The binder covered a largely helical surface of FrmR, a bacterial transcriptional repressor. Arginines and lysines were plentiful there, interspersed with glutamines, a few acidic groups, and patches of glycine and alanine where a partner could come close to the helix backbone.

Target sequence: MTNSKYITRLKRSEGQLRGIQKMIDEDRDCADIVTQLTAVKSSVERVIEMIITENLTGCINQPLDDPEAQKERLEKAIRYLIKRK

Starting minibinder, 94 residues: SDPVLEAIKKYTGPNGKEYTAVVFKVEDGDETFLIISIFNDKGEAVISVLLMPYSEDLDEFISLYVEDLIYAIEKEDMEVNEDDPDAKKAKAVL

The predicted pose of the binder on its target:
């Protein structure tokens, strides 16, 4: 199973989001809440990059038999990378 | 409940800069939270976060969260924030 490391990272972000909910309930300073949300954004972006990288690597290591299908699959994986930027 | 000091650890970030993490554990009803404060190599506070830990080995969990925070600090080029009340409490134990 290639996905357990992604789930573990997402569980860490989930815990941080629970902390942010507590900060909001306590009327903590807006700038501090935004800073913590920014850290969560960065962590989620890291997971996205890891998934795209693993997907592209998988496409290369286990190519489809049909060359046209393989080309389209690779182009789709690359579009995900470009969309992020 | 009152925060209890859990750890003080030093880390080296991806760009070679050193950081110090101060970790407190606090109980709020049935829930356990960590307060993690990150200081740069000048001893200035950069970020303090409140988070609910995933129930695993706490030492490993803290290390992974601190690495994620340092990554975010450097990626977002975060400015120092010495006014955070959690940062002030953490600085007092350094």
């Amino acid at each position: 199973m290639t996905n357990s490391k992604y789930i573990t990272r997402l569980k860490r972000s989930e815990g941080q989001l629970r902390g942010i909910q507590k900060m909001i309930d306590e009327d903590r300073d807006c700038a501090d809440i935004v800073t913590q949300l920014t850290a969560v954004k960065s962590s989620v972006e890291r997971v996205i990059e890891m998934i795209i990288t693993e997907n592209l690597t998988g496409c290369i290591n286990q190519p489809l038999d049909d060359p046209e299908a393989q080309k389209e699959r690779l182009e789709k994986a690359i579009r995900y990378l470009i969309k992020r930027k | 409940s009152d925060p209890v000091l859990e750890a003080i650890k030093k880390y080296t970030g991806p760009n070679g800069k050193e950081y110090t993490a101060v970790v407190f554990k606090v109980e709020d009803g049935d829930e356990t939270f960590l307060i993690i404060s990150i200081f740069n190599d000048k001893g200035e506070a950069v970020i303090s976060v409140l988070l609910m830990p995933y129930s695993e080995d706490l030492d490993e969990f803290i290390s992974l969260y601190v690495e994620d925070l340092i990554y975010a600090i450097e990626k977002e080029d975060m400015e120092v924030n010495e006014d955070d009340p959690d940062a002030k409490k953490a600085k007092a134990v350094l």

The binder laid its fourth strand and the following loop against target G15, Q16, G19 and Q36, while its first helix faced target R9, R12, A39 and R46. Every structure described here, and every gain, loss or lack of change, was estimated by computation and not measured. Each design was made by swapping binder residues in the baseline, the best sequence up to that point.

## Design 1: S48N+M52I

Binder S48 only grazed target Q36, whereas M52 rested on target G15 and R18 and shared a backbone hydrogen bond with G15. The design scored below the baseline, with no reliable binding pose. Isoleucine branches close to the backbone and may have hindered the approach to G15, although the asparagine could equally have been responsible.

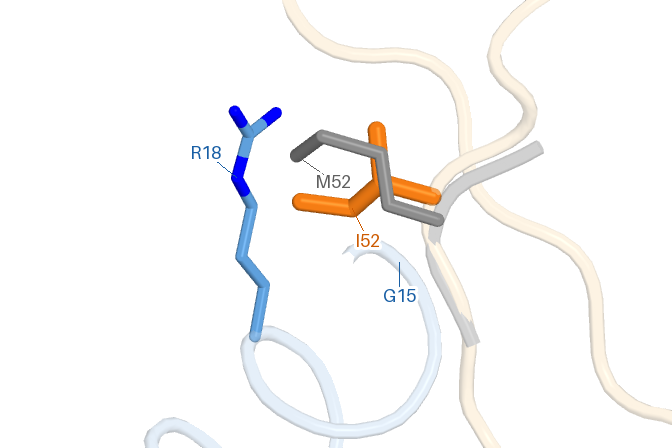
M52I beside target G15 and R18, with the old side chain in gray, the new one in orange and target residues in blue. Each close-up shows one of several predicted models, with close polar atoms joined by dashes; the text counts only contacts that most of the models share.

## Design 2: E31R+L51Y+D68R

Binder E31 formed a salt bridge with target R18, L51 touched target Q16, and D68 paired with target R9, R12 and R46. Together the swaps were predicted to impair binding. The binder could not be placed with confidence, plausibly because positive side chains now faced the arginines that the acids had complemented.

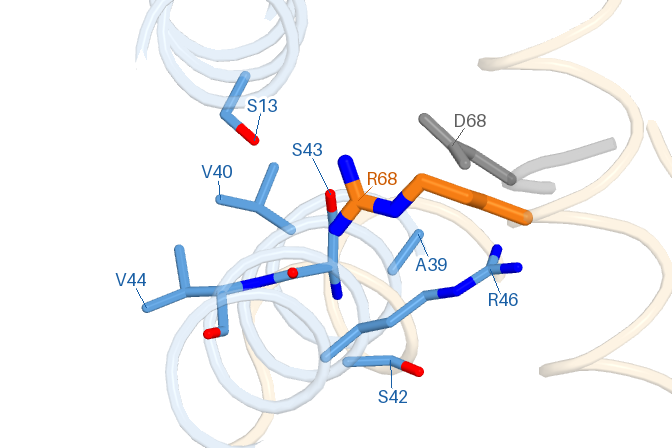
D68R laid onto the earlier pose, near target A39, S42, S43 and R46.

## Design 3: E31Q+L50I+N81Q

Binder L50 lay against target G19, K22 and M23, its backbone hydrogen-bonded to Q36. E31 paired with target R18, and N81 hydrogen-bonded to target D32. The predicted effect was negative, and no dependable pose emerged. Although conservative, the swaps removed a charge, moved a branch point and lengthened an amide side chain, any of which could have disturbed the fit.

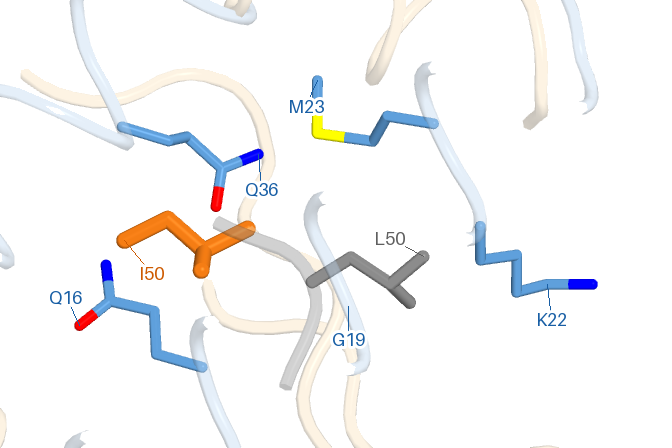
L50I superimposed on the earlier pose, among target Q16, G19, K22, M23 and Q36.

## Design 4: E31D+S48A+V49A

These swaps shortened binder E31, the partner of target R18, along with S48 and V49, which respectively brushed and rested on target Q36. The modelled interface deteriorated, leaving the binder's position uncertain. Reduced reach toward the arginine and thinner packing over the glutamine were both possible causes.

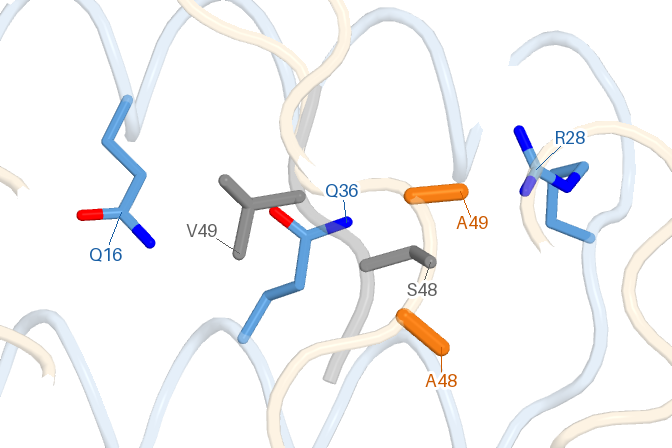
V49A and S48A laid onto the earlier pose, with target Q16, R28 and Q36.

## Design 5: F33Y+L50N+Y65L

Binder F33 and L50 together covered target G19 and K22, with L50 also reaching target M23 and Q36, while Y65 leaned on target R12. This combination scored below the baseline and yielded no convincing complex. A polar amide is costly to bury without hydrogen-bond partners, which made L50N a reasonable suspect, though it was not tested alone.

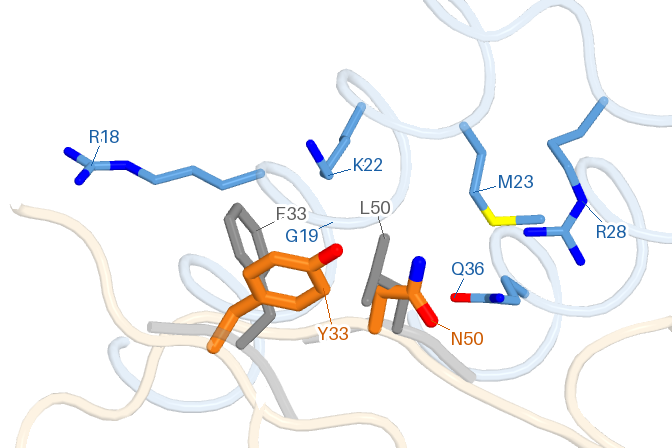
L50N and F33Y beside target R18, G19, K22, M23 and Q36.

## Design 6: V49Q+L64Q+L69W

In the baseline, binder V49 contacted target Q36, L64 contacted target R12, and L69 lightly touched target Q16 and A39. The swaps were predicted to impair binding, and the new contacts could not be established. The glutamines may have weakened nonpolar packing, or the tryptophan may have lacked room.

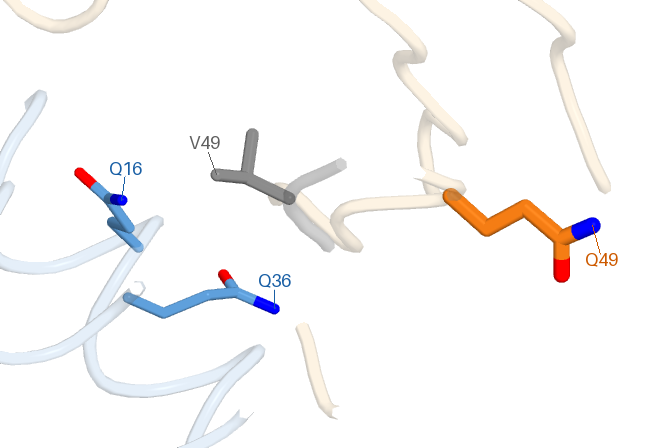
V49Q overlaid on the earlier pose, near target Q16 and Q36.

## Design 7: D41S+M52E

Both swaps fell in binder loops, where D41 had no lasting contact with the target and M52 lay on target G15 and R18. The design scored about level with the baseline and was not carried forward.

E52 kept the backbone hydrogen bond to G15 and exchanged methionine's packing for a salt bridge to R18. Elsewhere, binder F61 met target R12 and Y65 engaged target Q16, while packing was lost between binder D28 and target K22 and between binder L64 and target R12. The gains and losses apparently balanced.

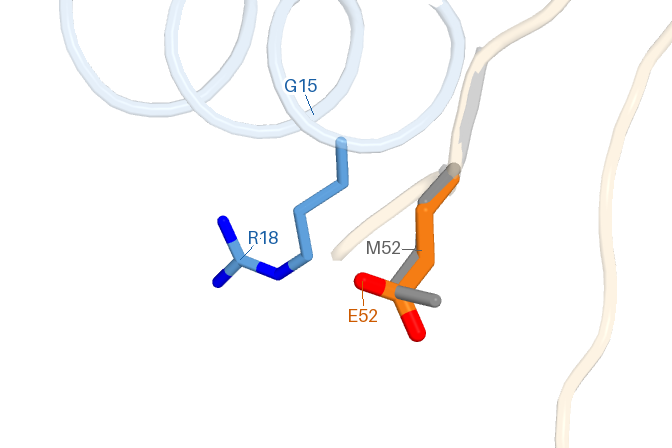
M52E next to target G15 and R18.

## Design 8: V49D+A72P

Binder V49, in the fourth strand, sat against target Q36, and A72, in the first helix, sat against target A39. The predicted effect was negative, with no trustworthy pose. Either swap could have undermined the binder's own structure, since aspartate is poorly suited to strands and proline interrupts helical hydrogen bonding.

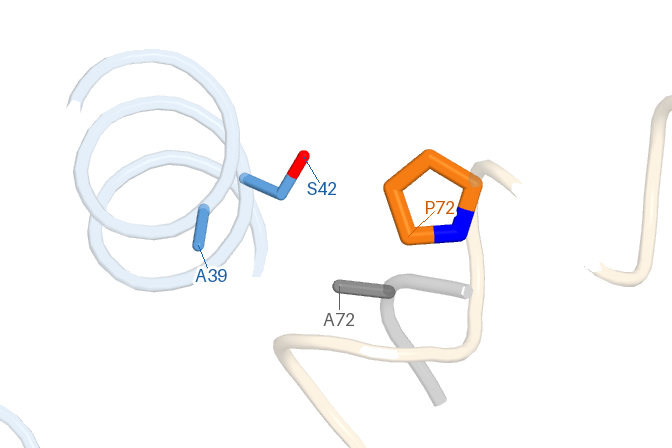
A72P opposite target A39 and S42.

## Design 9: S48D+L64D

Aspartate replaced both binder S48, at the fringe of target Q36, and L64, which lay along target R12. The design scored below the baseline, and its binding geometry remained unresolved. Extra negative charge was evidently not enough on this arginine-rich surface, perhaps because leucine's nonpolar contact with R12 was worth more.

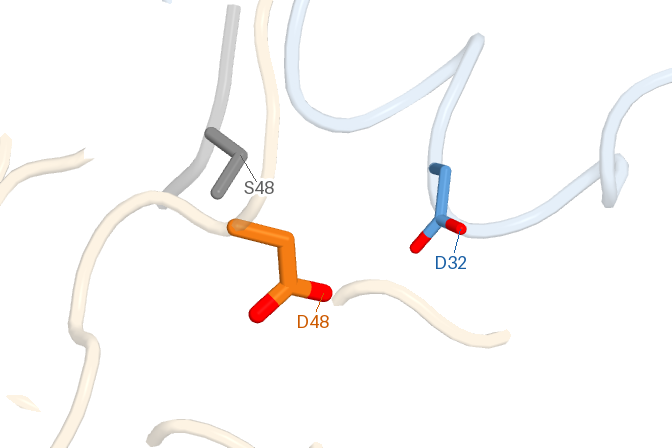
S48D laid onto the earlier pose, near target D32.

## Design 10: D68E+A72E

Binder D68 bridged target R9, R12 and R46, and one helical turn away A72 touched target A39. With glutamate at both positions, the modelled interface deteriorated and no pose was well supported. Since position 68 kept its charge, the cause may have been its added length, or a large charged group where alanine had fitted.

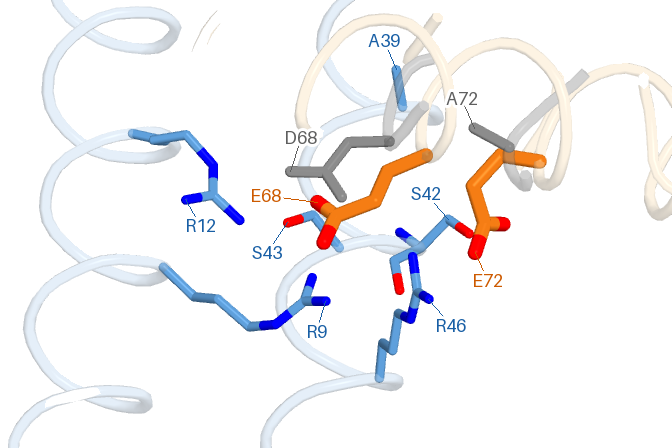
D68E and A72E on the earlier pose, with target R9, R12, A39, S42, S43 and R46.

## Design 11: L51V+M52E+D84N

Binder L51 touched target Q16, and M52 covered target G15 and R18. Binder D84 formed a salt bridge with target R28 but also lay near the like charge of target D32. The design scored far above the baseline and replaced it, carrying all three swaps forward.

V51 now contacted both G15 and Q16. E52 paired with R18 while retaining the packing and backbone hydrogen bond at G15, and N84 rested against D32 and hydrogen-bonded to it. Binder Y54, F61 and Y65 gained contacts with target T8, R12 and Q16, respectively. Because M52E had made little difference alongside D41S, the gain probably depended on the smaller valine, the relief of repulsion at D32, or their combination with the glutamate.

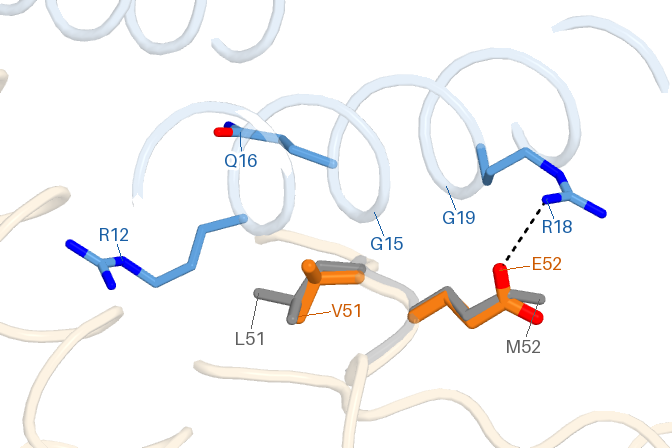
M52E and L51V against target R12, G15, Q16, R18 and G19.

## Design 12: E52W+D68A

Binder E52 engaged target G15 and R18, while D68 paired with target R9, R12 and R46. Replacing them was predicted to impair binding severely. No credible pose remained, consistent with the removal of acids facing these arginines, though tryptophan's bulk may also have contributed.

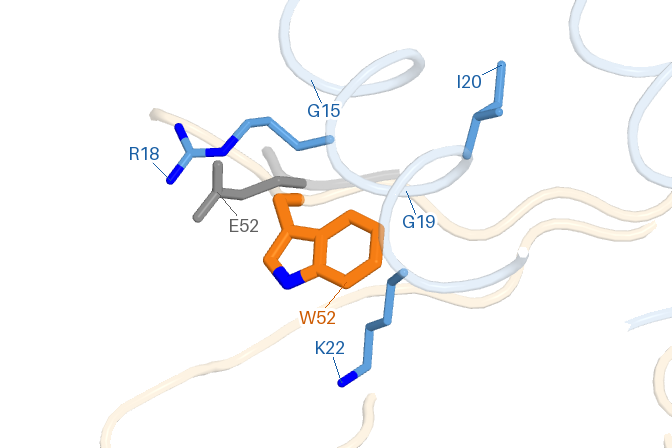
E52W superimposed on the earlier pose, near target G15, R18, G19, I20 and K22.

## Design 13: Y65F+D68Y

Binder Y65 lay against target R12 and Q16 and hydrogen-bonded to the latter, and D68 held the target's R9, R12 and R46 cluster. The predicted effect was strongly negative. The binder moved to a different site, with F65 on target L56 and T57 and Y68 on target I60, L74 and I78. Losing the carboxylate and the hydroxyl at position 65 may have loosened the polar site enough for the rings to settle on a nonpolar patch.

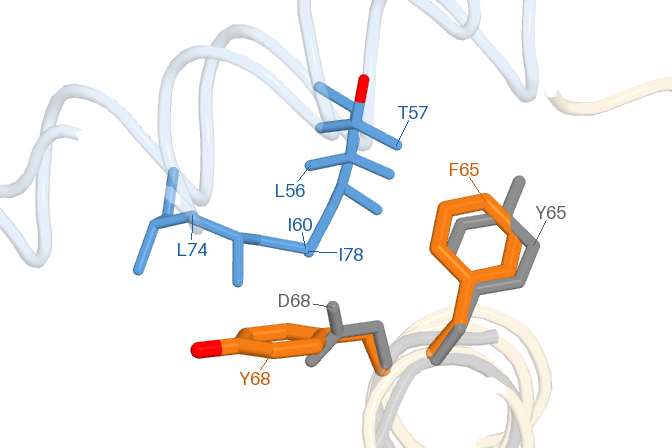
D68Y and Y65F, with the old binder laid onto the new pose, beside target L56, T57, I60, L74 and I78.

## Design 14: F61Y+A72Q

Within the binder's first helix, F61 touched target R12 and A72 touched target A39. The design scored far below the baseline and could not be positioned reliably. As with proline and glutamate earlier, glutamine may not have fitted the close approach at position 72, although an effect of the tyrosine could not be excluded.

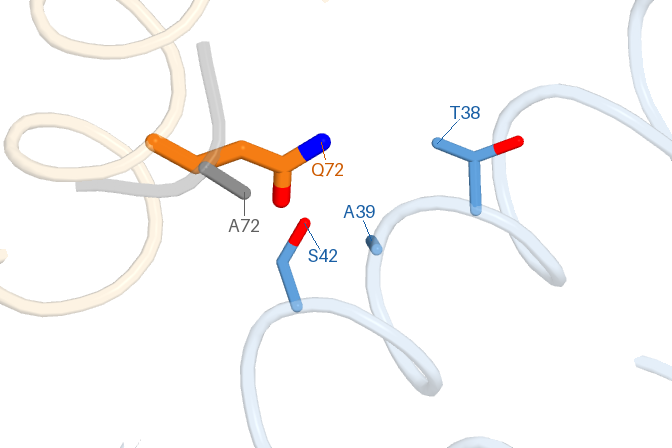
A72Q facing target T38, A39 and S42.

## Design 15: E76Y+M78F+N84D

Binder E76 contacted target T38 near the like charge of target E45, M78 lay on target T35 and A39, and N84 hydrogen-bonded to target D32. The modelled interface deteriorated.

Y76 hydrogen-bonded to E45 and touched target T38 and S42, and F78 covered T35, T38 and A39. However, D84 again put an acid beside D32, and binder N81 lost its hydrogen bond there. Binder I47 also shifted from target T35 to Q36, and E52 lost its packing on target G15. Renewed repulsion at D32 may have outweighed the aromatic contacts.

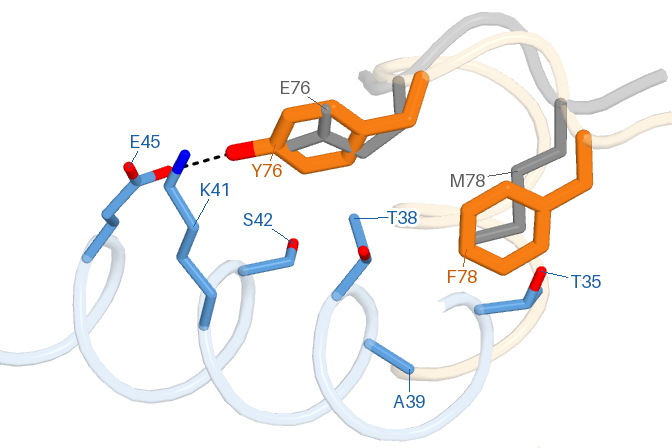
E76Y and M78F along target T35, T38, A39, K41, S42 and E45.

## Design 16: V51F+D86Y

Binder V51 sat against target G15 and Q16, and D86, in the second helix, paired with target R28. The swaps had a large negative predicted effect and left no clear pose. The loss of that salt bridge may have mattered, but the result also echoed the design containing L51Y, suggesting too little space for a ring at position 51.

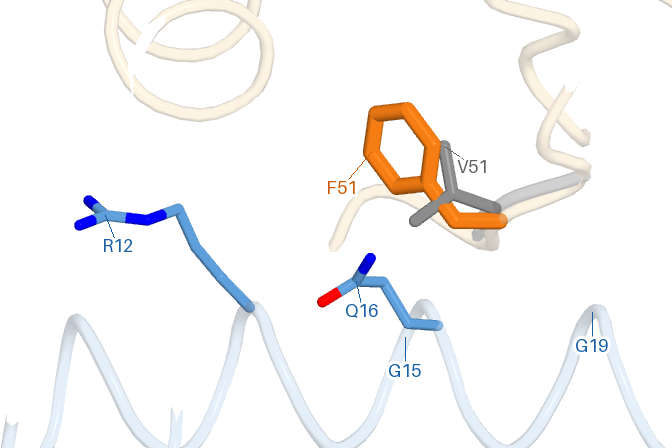
V51F beside target R12, G15, Q16 and G19.

## Design 17: I47L+Y65M

Binder I47 rested on target T35, while Y65 contacted target R12 and Q16 and hydrogen-bonded to Q16. The pair was predicted to improve binding, and the design became the baseline.

M65 kept the packing against R12 and Q16 without the hydrogen bond, and L47 only skimmed target T35 and A39. Also lost were binder S48's backbone hydrogen bond to target Q36, E52's packing on target G15, and D68's salt bridge to target R46. Flexible methionine may have fitted more comfortably, but the contacts did not explain the gain.

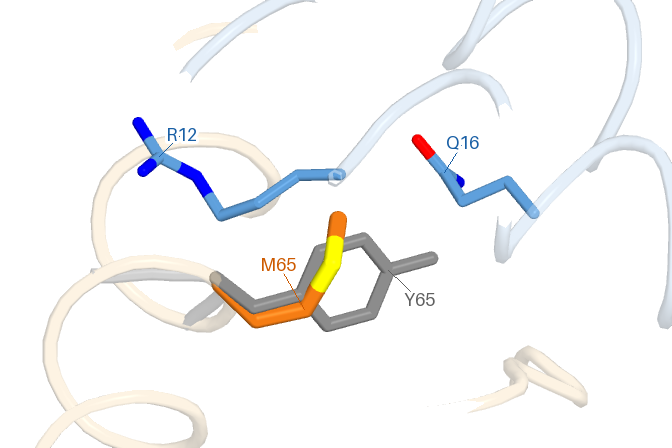
Y65M against target R12 and Q16.

## What the surface favored

Design 17 was the best overall. With I47L+L51V+M52E+Y65M+D84N, it scored far above the starting binder and had a confidently predicted interface.

Final sequence: SDPVLEAIKKYTGPNGKEYTAVVFKVEDGDETFLIISIFNDKGEAVLSVLVEPYSEDLDEFISLMVEDLIYAIEKEDMEVNEDNPDAKKAKAVL

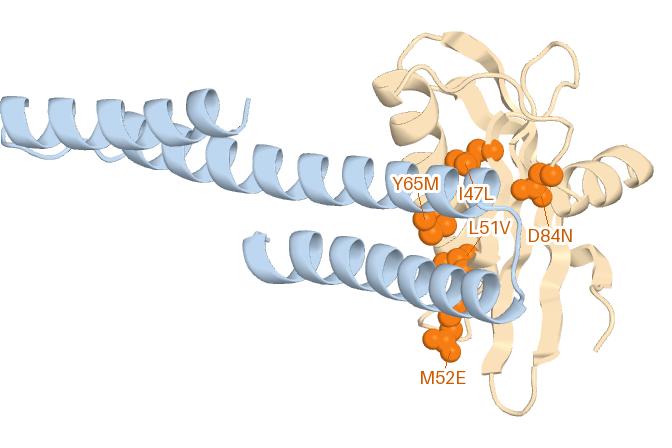
The whole final complex, with the target in pale blue, the binder in pale orange and side chains that differ from the start as orange spheres.

Because swaps were always made in groups, the preferences at single positions remained inferences. Along the binder's fourth strand, the predictions favored aliphatic side chains of modest size: V49 on target Q36, V51 on target G15 and Q16, and L50 on target G19, K22 and M23, with binder F33 alongside. Backbone hydrogen bonds from binder positions 50 and 52 to target Q36 and G15 accompanied this packing. In the first helix, they favored nonpolar F61, L64 and M65 around target R12, and a small alanine at position 72 against target A39.

Charge was favored where it matched a specific partner. Binder D68 faced target R9 and R12, E31 and E52 faced target R18, and D28, E67 and D86 met target K22, R46 and R28, respectively. Beside target D32, the preference was for neutral amides at binder positions 81 and 84. The predictions argued against an acid at 84, a ring at 51, polar replacements at 49, 50 or 64, anything larger than alanine at 72, and replacing binder E31, S48 or D68.